Engineer: What is the target?

Analyst: A BamD-like domain-containing outer membrane lipoprotein from unclassified Elusimicrobiota, possibly just one domain of it. The site is mostly helical, with a bit of loop.

Engineer: The target sequence is: MKKLIVLVLIFGGLWSYASRRFNFSDILAYAKKHQSSSWAPKVVYSVGLVYYQRAEYAKSQEAFTQLLTDYPTGQYTPKALLRLSEVAEETRDFEAARTALSRFFEEYPDHPDIQLAQKRYELVRNH

The starting binder, a nanobody, is: QVQLQESGGGLVQAGGSLRLSCAASERTISDYAVGWFRQAPGREREFLAQIFGKSGVKYYAESVKDRTTISRDNAKNTVYLEMNNLNADDTGIYFCAAEGLDPRNPLTLTEYWGQGTQVTVSS

Predicted starting complex, target first:
């Protein structure tokens, strides 16, 4: 019983330490190394979302920027454009937000989220 | 680089209409998203409308959408702004701007502005 309790505390402590020090830059670099793999854009998108949910907006913006640079078209591209516009507003990078939305309107004019994008564009354009 | 020239400004009676022209030179206007803006004295520049180049999508600011039309004539290389039911609050300098996405760097937006045309609305 004491040996099991000690192992749980050591494992929990190692997990807590590792999770606080973990950053997703190694995962993003690995996905970039495997850029042609079908799983890579999903991983990059997911990292961008995790950083966004943790309110790490600069790192989130970096992840979505990598996705859009490496995958100019694809399944995740329109979603990443909308996410980048949201994240860029949080970092007050209104030029990046405007650019992402302008590209969304040019490339995905029939996308179901077009009305949401239009509302965001007016706010960004006036800023 | 694209060069823009606004025209069609001047004195307009309240309740009247305006039709502004944004003529492009050096480049094809349909390669750009073209917007119209205005600046009243003592106010910040205000977005009015935009027409996107490739998609042709049109967007209007909520405050003016019921009386404003943006259009493009590719043969004349010109974008137009029509606005009806003018009032004194519509007085200001009207600008067109062209936005180009860099095809080699699609996260870069370059913006080109015209000189502006004065619109004055009188009673």
């Amino acid at each position: 019983m004491k040996k099991l309790i000690v192992l749980v505390l050591i494992f929990g402590g190692l997990w807590s330490y590792a999770s606080r020090r973990f950053n997703f830059s190694d995962i993003l670099a690995y996905a970039k190394k495997h850029q042609s793999s079908s799983w890579a854009p999903k991983v990059v998108y997911s990292v961008g979302l995790v950083y966004y949910q943790r309110a790490e907006y600069a790192k989130s913006q970096e992840a979505f920027t990598q996705l859009l640079t490496d995958y100019p078209t694809g399944q995740y591209t329109p979603k990443a454009l909308l996410r980048l516009s949201e994240v860029a507003e949080e970092t007050r990078d209104f030029e990046a937000a405007r650019t992402a939305l302008s590209r969304f309107f040019e490339e995905y004019p029939d996308h179901p989220d077009i009305q949401l994008a239009q509302k965001r564009y007016e706010l960004v354009r006036n800023h | 680089q694209v060069q823009l020239q606004e025209s069609g400004g001047g004195l307009v009676q309240a309740g009247g209409s305006l039709r502004l022209s944004c003529a492009a030179s050096e480049r094809t206007i349909s390669d750009y998203a073209v917007g119209w803006f205005r600046q009243a004295p003592g106010r910040e520049r205000e977005f009015l409308a935009q027409i996107f180049g490739k998609s042709g999508v049109k967007y209007y600011a909520e405050s003016v959408k019921d009386r404003t039309t943006i259009s493009r004539d590719n043969a004349k290389n010109t974008v137009y702004l029509e606005m009806n039911n003018l009032n004194a609050d519509d007085t200001g300098i009207y600008f067109c701007a062209a936005e180009g996405l860099d095809p080699r760097n699609p996260l870069t937006l370059t913006e080109y502005w015209g000189q502006g045309t004065q619109v004055t609305v009188s009673s």

Analyst: Numbering runs sequentially along each chain, without an antibody scheme. All structures and binding outcomes here are computed, and none has experimental support.

Engineer: The first step changes the binder's CDR2: G to A at position 53 and S to T at position 55. Both original residues hydrogen-bond to target E106, and S55 also contacts target F105 and P109. Is that bad news for binding?

Analyst: Yes, predicted binding suffers badly, and no reliable pose emerges. The loop may lack room for extra methyl groups, but either substitution could be responsible.

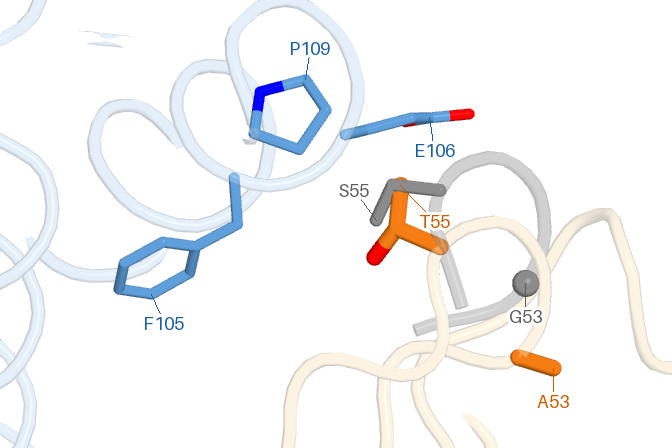
G to A at 53 and S to T at 55, with old side chains gray, new ones orange, and target F105, E106 and P109 blue. These views use one predicted model apiece and draw its polar contacts as dashes; the text goes by what most predictions agree on, which may be fewer bonds.

Engineer: Next come A to L at position 33, in CDR1, and G to K at position 53. A33 only grazes target E106, which G53 bonds through its backbone. Is this a better binder?

Analyst: No, a far poorer one is predicted, with no dependable placement. Both substitutions add bulk near target E106, so crowding is plausible.

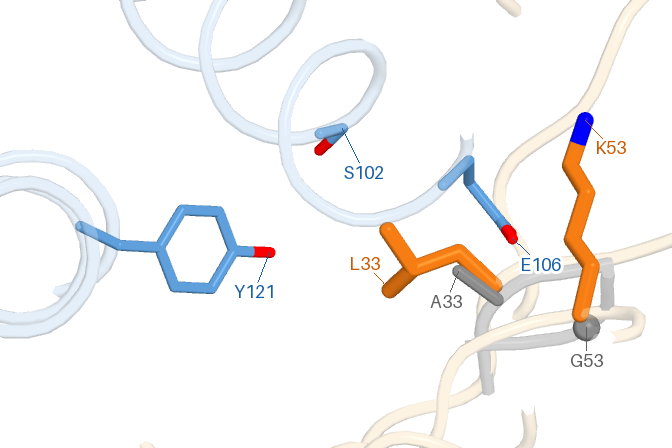
A to L at 33 and G to K at 53, overlaid on the earlier pose near target S102, E106 and Y121.

Engineer: Would F to K at position 52 compromise the hold? This CDR2 ring rests against target S102, F105, E106 and Y121.

Analyst: Yes, severely, in the prediction, and the pose becomes uncertain. A flexible, charged lysine probably cannot replace a flat ring beside the target's aromatics.

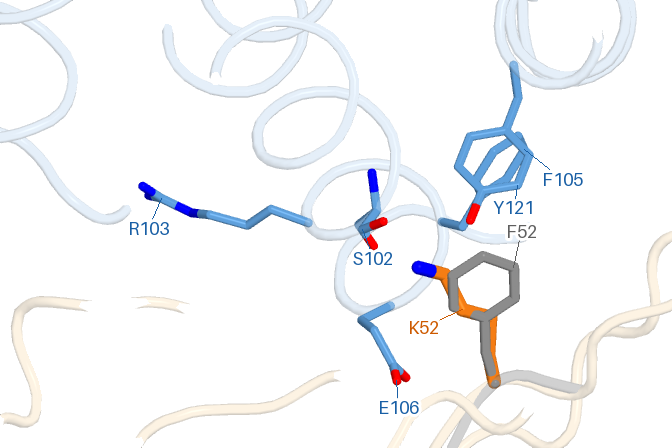
F to K at 52, overlaid on the earlier pose near target F105, E106 and Y121.

Engineer: In CDR3, L107 leans on target T65 and L68. Is L to W at position 107 bad news?

Analyst: Yes, predicted binding falls sharply, leaving no trustworthy pose. Tryptophan may be too large for the space leucine occupies.

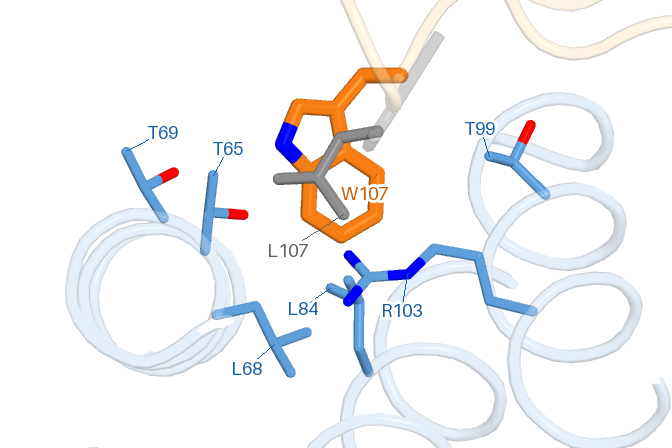
L to W at 107, near target T65, L68 and L84.

Engineer: Does Y to N at position 59 make a better binder? This CDR2 tyrosine lies against target Q118, Y121 and E122, hydrogen-bonding to E122 and the Q118 backbone.

Analyst: Yes, a far better one is predicted, and it becomes the best design so far. N59 contacts target F105 and Y121 and hydrogen-bonds to Q118. Binder V57 now reaches target F105, the binder's K58 backbone bonds to target Q118, and binder S55 adds a bond to target E106. The smaller side chain seems to let CDR2 settle closer.

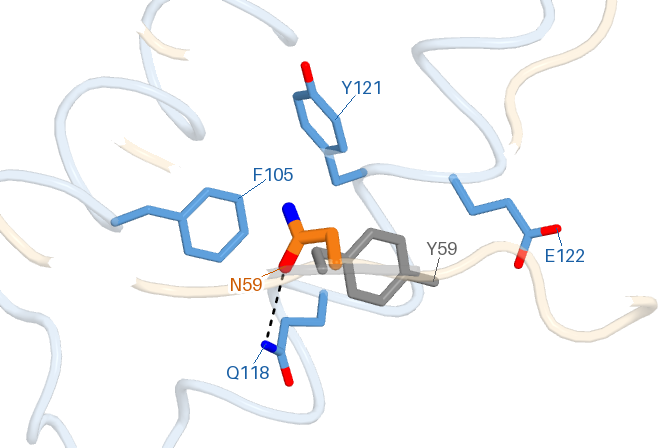
Y to N at 59, near target F105, Q118, Y121 and E122.

Engineer: Would V to F at position 57 compromise that hold? The valine touches target F105 and P109.

Analyst: Yes, the modelled hold weakens greatly. F57 keeps target F105 but trades P109 for Q118. Binder S55, K58 and E99 also lose contacts, suggesting that the ring shifts the fit in this design.

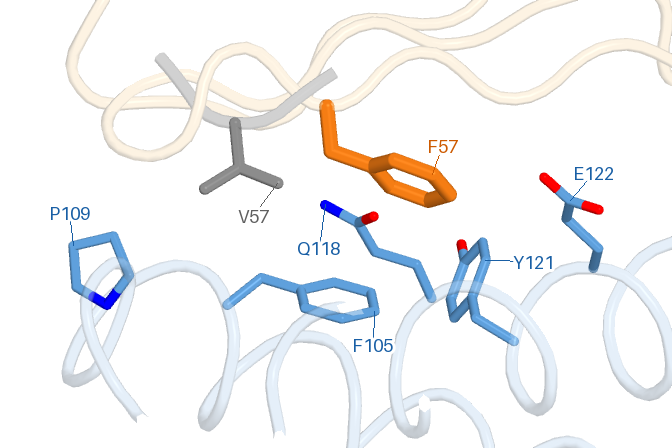
V to F at 57, near target F105, P109 and Q118.

Engineer: Binder L109, in CDR3, sits against target R98 and T99. Is L to F at position 109 bad news?

Analyst: No, the prediction is neutral, and leucine stays. The ring touches target S102 instead, apparently an even exchange.

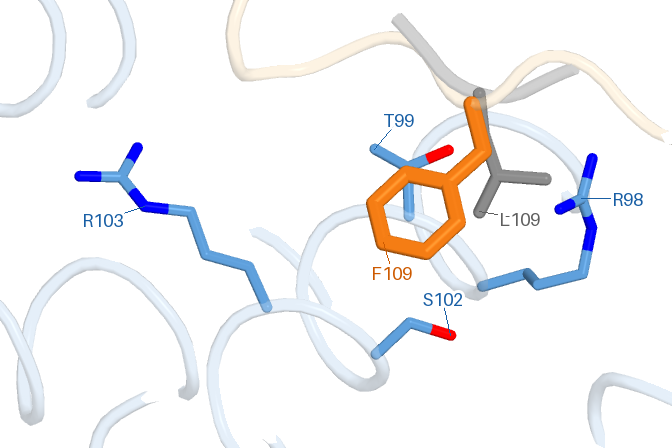
L to F at 109, near target R98, T99 and S102.

Engineer: Now N to V at position 59 and R to D at position 104. N59 touches target F105 and Y121 and bonds to Q118, while binder R104 has no lasting contact. Does this beat the best design so far?

Analyst: Yes, it is the better predicted binder, and both substitutions carry forward. V59 nestles against target F105, Q118 and Y121, while D104 still makes no stable contact. Valine may suit those aromatics, or aspartate the site's arginines at a distance, but the effects cannot be separated.

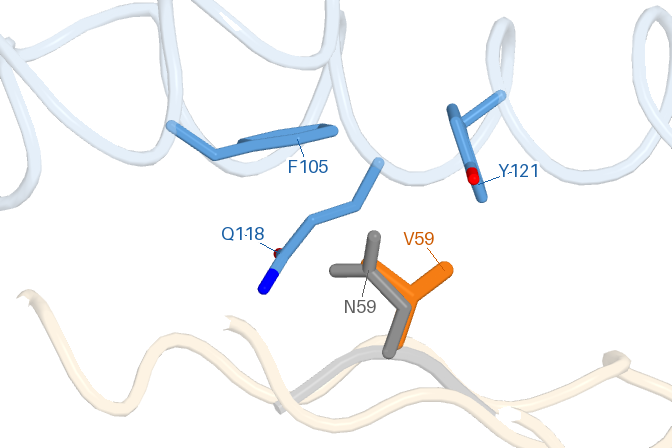
N to V at 59, near target F105, Q118 and Y121.

Engineer: In this new setting, would V to F at position 57 compromise the hold? V57 still touches target F105 and P109.

Analyst: Unlikely; the predicted hold stays about the same, so valine remains. F57 keeps both partners and adds target I114 and Q118, while binder K58 loses its backbone bond. Compared with the earlier attempt, this shows that a substitution's cost can depend on the surrounding sequence.

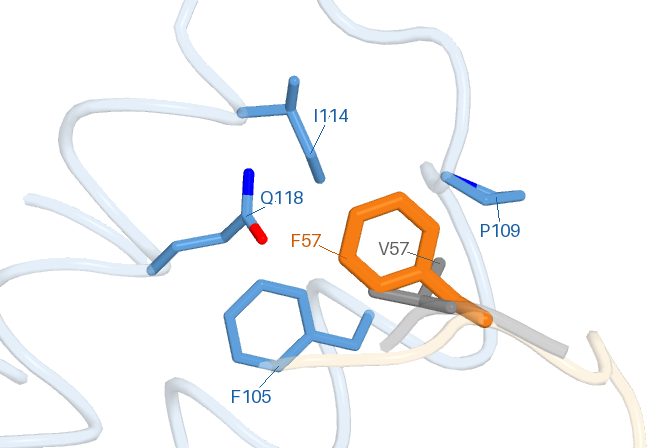
V to F at 57, near target F105, P109, I114 and Q118.

Engineer: Take S to G at position 55 with V to I at position 57. Both original residues touch target P109, and the serine hydrogen-bonds to target E106 and the F105 backbone. Bad news?

Analyst: Yes, predicted binding drops steeply, with no settled pose. Losing the serine hydroxyl is a plausible cause, though isoleucine may contribute.

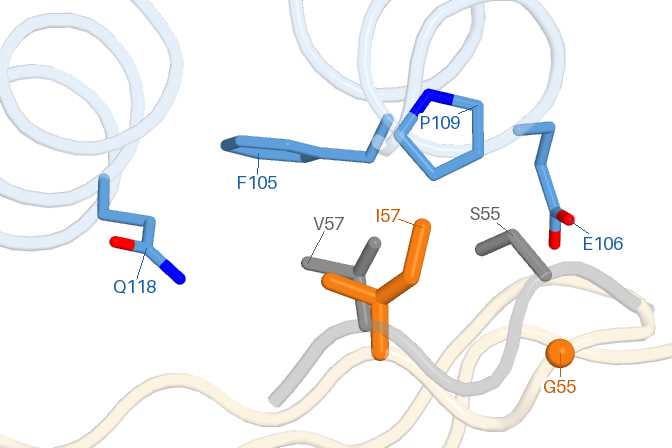
S to G at 55 and V to I at 57, overlaid on the earlier pose near target F105, E106 and P109.

Engineer: Does S to Q at position 55 alone, replacing that same bonding serine, give a better binder?

Analyst: No, a much poorer one is predicted, without a credible pose. Glutamine can hydrogen-bond, but is probably too long for serine's close approach to the target backbone.

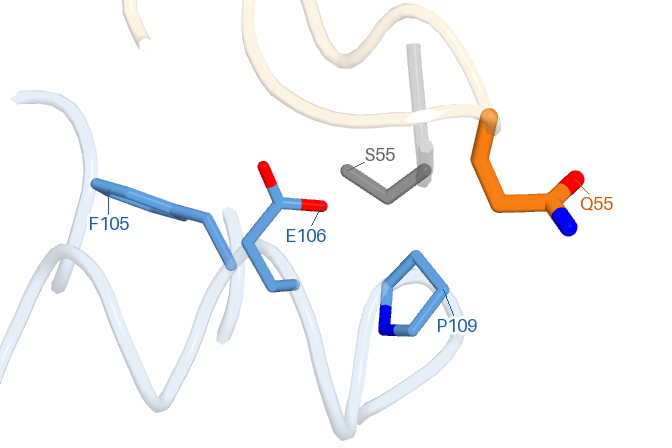
S to Q at 55, overlaid on the earlier pose near target F105, E106 and P109.

Engineer: Would L to S at position 109 compromise the hold? The leucine currently touches only target T99.

Analyst: Unlikely; the hold is predicted to tighten, making this the best design so far. S109 keeps that contact and hydrogen-bonds to target R98 and T99. Binder E99 gains contact with target R98, and binder L101 and D102 with target R103. A small hydroxyl seems to suit this polar patch and draw CDR3 in.

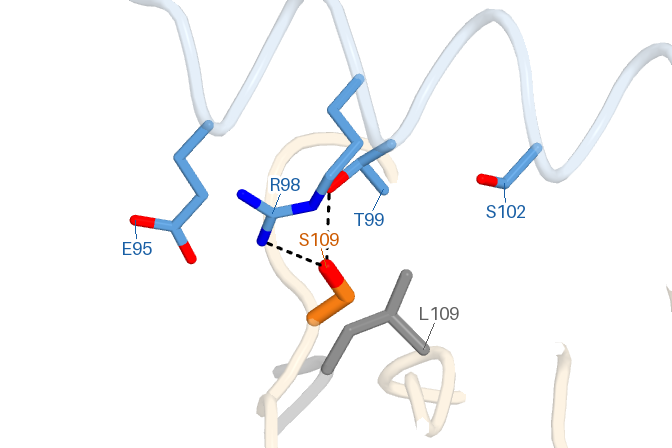
L to S at 109, near target R98 and T99.

Engineer: Is F to L at position 52 bad news? The ring still meets target S102, F105, E106 and Y121.

Analyst: Yes, computed binding suffers heavily, and the binder cannot be placed reliably. Hydrophobicity alone seems insufficient, so the ring's size and shape probably matter.

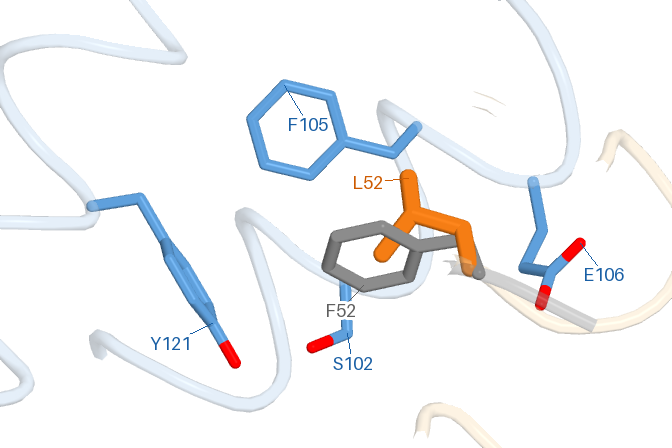
F to L at 52, overlaid on the earlier pose near target F105, E106 and Y121.

Engineer: Next are L to S at position 101 and L to I at position 107. Binder L101 lies along target R103, and L107 now meets target T65, L84 and A96. A better binder?

Analyst: No, a poorer one is predicted. Neither new residue keeps a stable contact, binder D102 and N105 lose backbone bonds to target R103, and binder P106 leaves target L68. CDR3 appears to loosen, through either substitution or both.

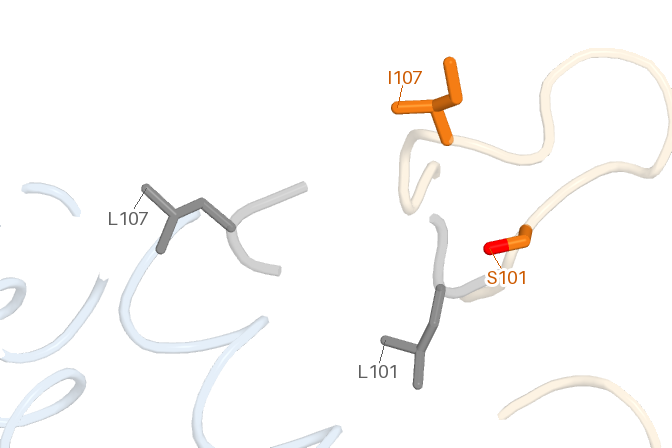
L to S at 101 and L to I at 107, with the old binder overlaid on the new pose and no target residue close enough to draw.

Engineer: Would K to R at position 54 compromise the hold? The lysine's backbone bonds to target E106.

Analyst: Unlikely; the predicted hold is about unchanged, and lysine stays. R54 keeps that bond, leans on target E106 and forms a salt bridge with E107. Perhaps water competes for these charges, leaving little net gain.

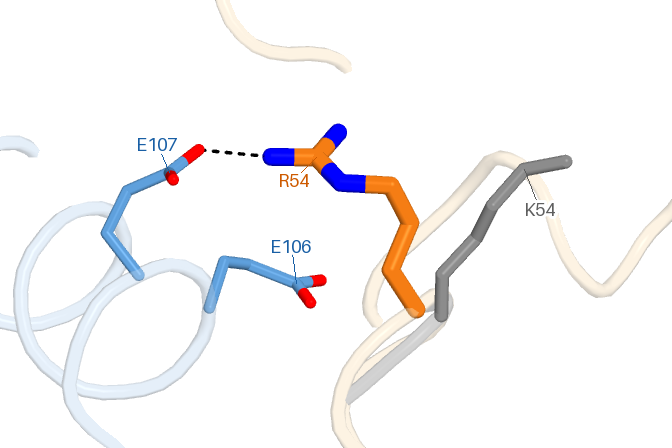
K to R at 54, near target E106 and E107.

Engineer: Consider F to H at position 52 with S to K at position 109. F52 covers target S102, F105, E106 and Y121, and binder S109 bonds to target R98 and T99. Bad news?

Analyst: Yes, predicted binding suffers greatly. H52 retains only target F105 and Y121, while K109 touches target T99 without serine's bonds. Contacts shift elsewhere too. The smaller ring may fit poorly, or lysine may repel target R98.

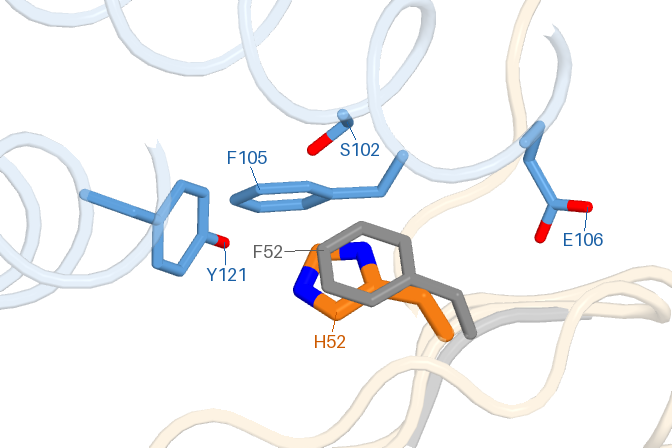
F to H at 52, near target S102, F105, E106 and Y121.

Engineer: Do P to Y at position 106 and S to H at position 109 make a better binder? The proline touches target L68 and bonds to R103 through its backbone, and the serine bonds to target R98 and T99.

Analyst: No, predicted binding is poorer. Y106 contacts target L68, T69 and R103, and H109 preserves serine's bonds. However, binder D102 and N105 lose their backbone bonds to target R103. Removing proline or adding bulk may reshape the loop.

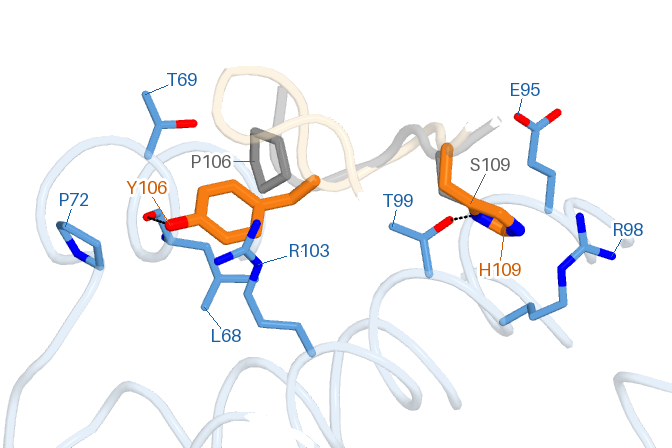
P to Y at 106 and S to H at 109, near target L68, T69, R98, T99 and R103.

Engineer: Would S to I at position 55 with L to W at position 107 compromise the hold? The serine bonds to target F105 and E106, and the leucine meets target T65, L84 and A96.

Analyst: Yes, the predicted hold weakens drastically, with no convincing pose. Tryptophan alone did this earlier, and isoleucine also removes the hydroxyl.

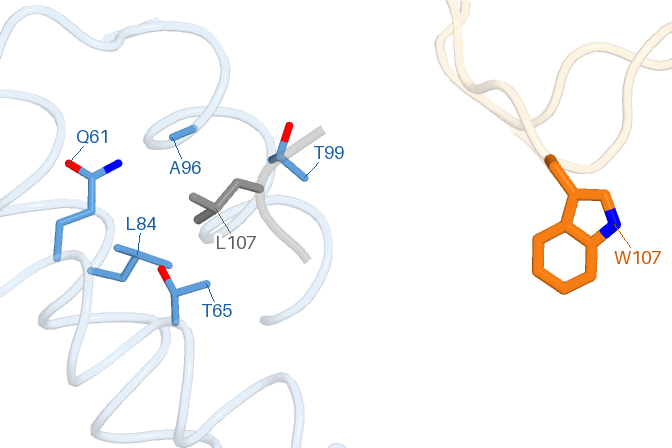
L to W at 107, overlaid on the earlier pose near target T65, L84 and A96.

Engineer: Which design comes out best overall?

Analyst: The one with Y to V at position 59, R to D at position 104 and L to S at position 109. It is predicted to bind far better than the start, with a confidently modelled interface. Its sequence is: QVQLQESGGGLVQAGGSLRLSCAASERTISDYAVGWFRQAPGREREFLAQIFGKSGVKVYAESVKDRTTISRDNAKNTVYLEMNNLNADDTGIYFCAAEGLDPDNPLTSTEYWGQGTQVTVSS

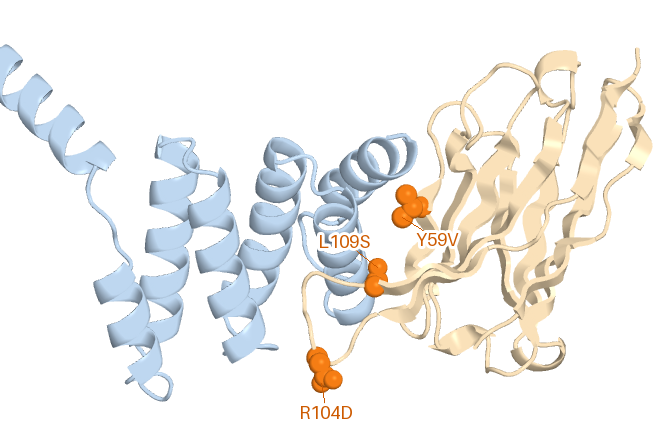
The final complex, with the target pale blue, the binder pale orange and the changed side chains as orange spheres.

Engineer: What does this target want from a binder?

Analyst: In CDR2, the predictions favor phenylalanine at 52 against target F105 and Y121, serine at 55 bonding to target F105 and E106, and a compact residue at 59. Glycine at 53 looks worth keeping, though it never changes alone.

In CDR3, they favor leucine at 107 and serine at 109 and, less certainly, L101 and P106 beside target R103. The binder's unchanged E99 and E111 form salt bridges with target R98, and its framework F37 and F47 rest on target R125.

They argue against replacing 52 or 55, putting tryptophan at 107, or enlarging side chains just to add contacts, especially where the loops lose backbone hydrogen bonds as a result.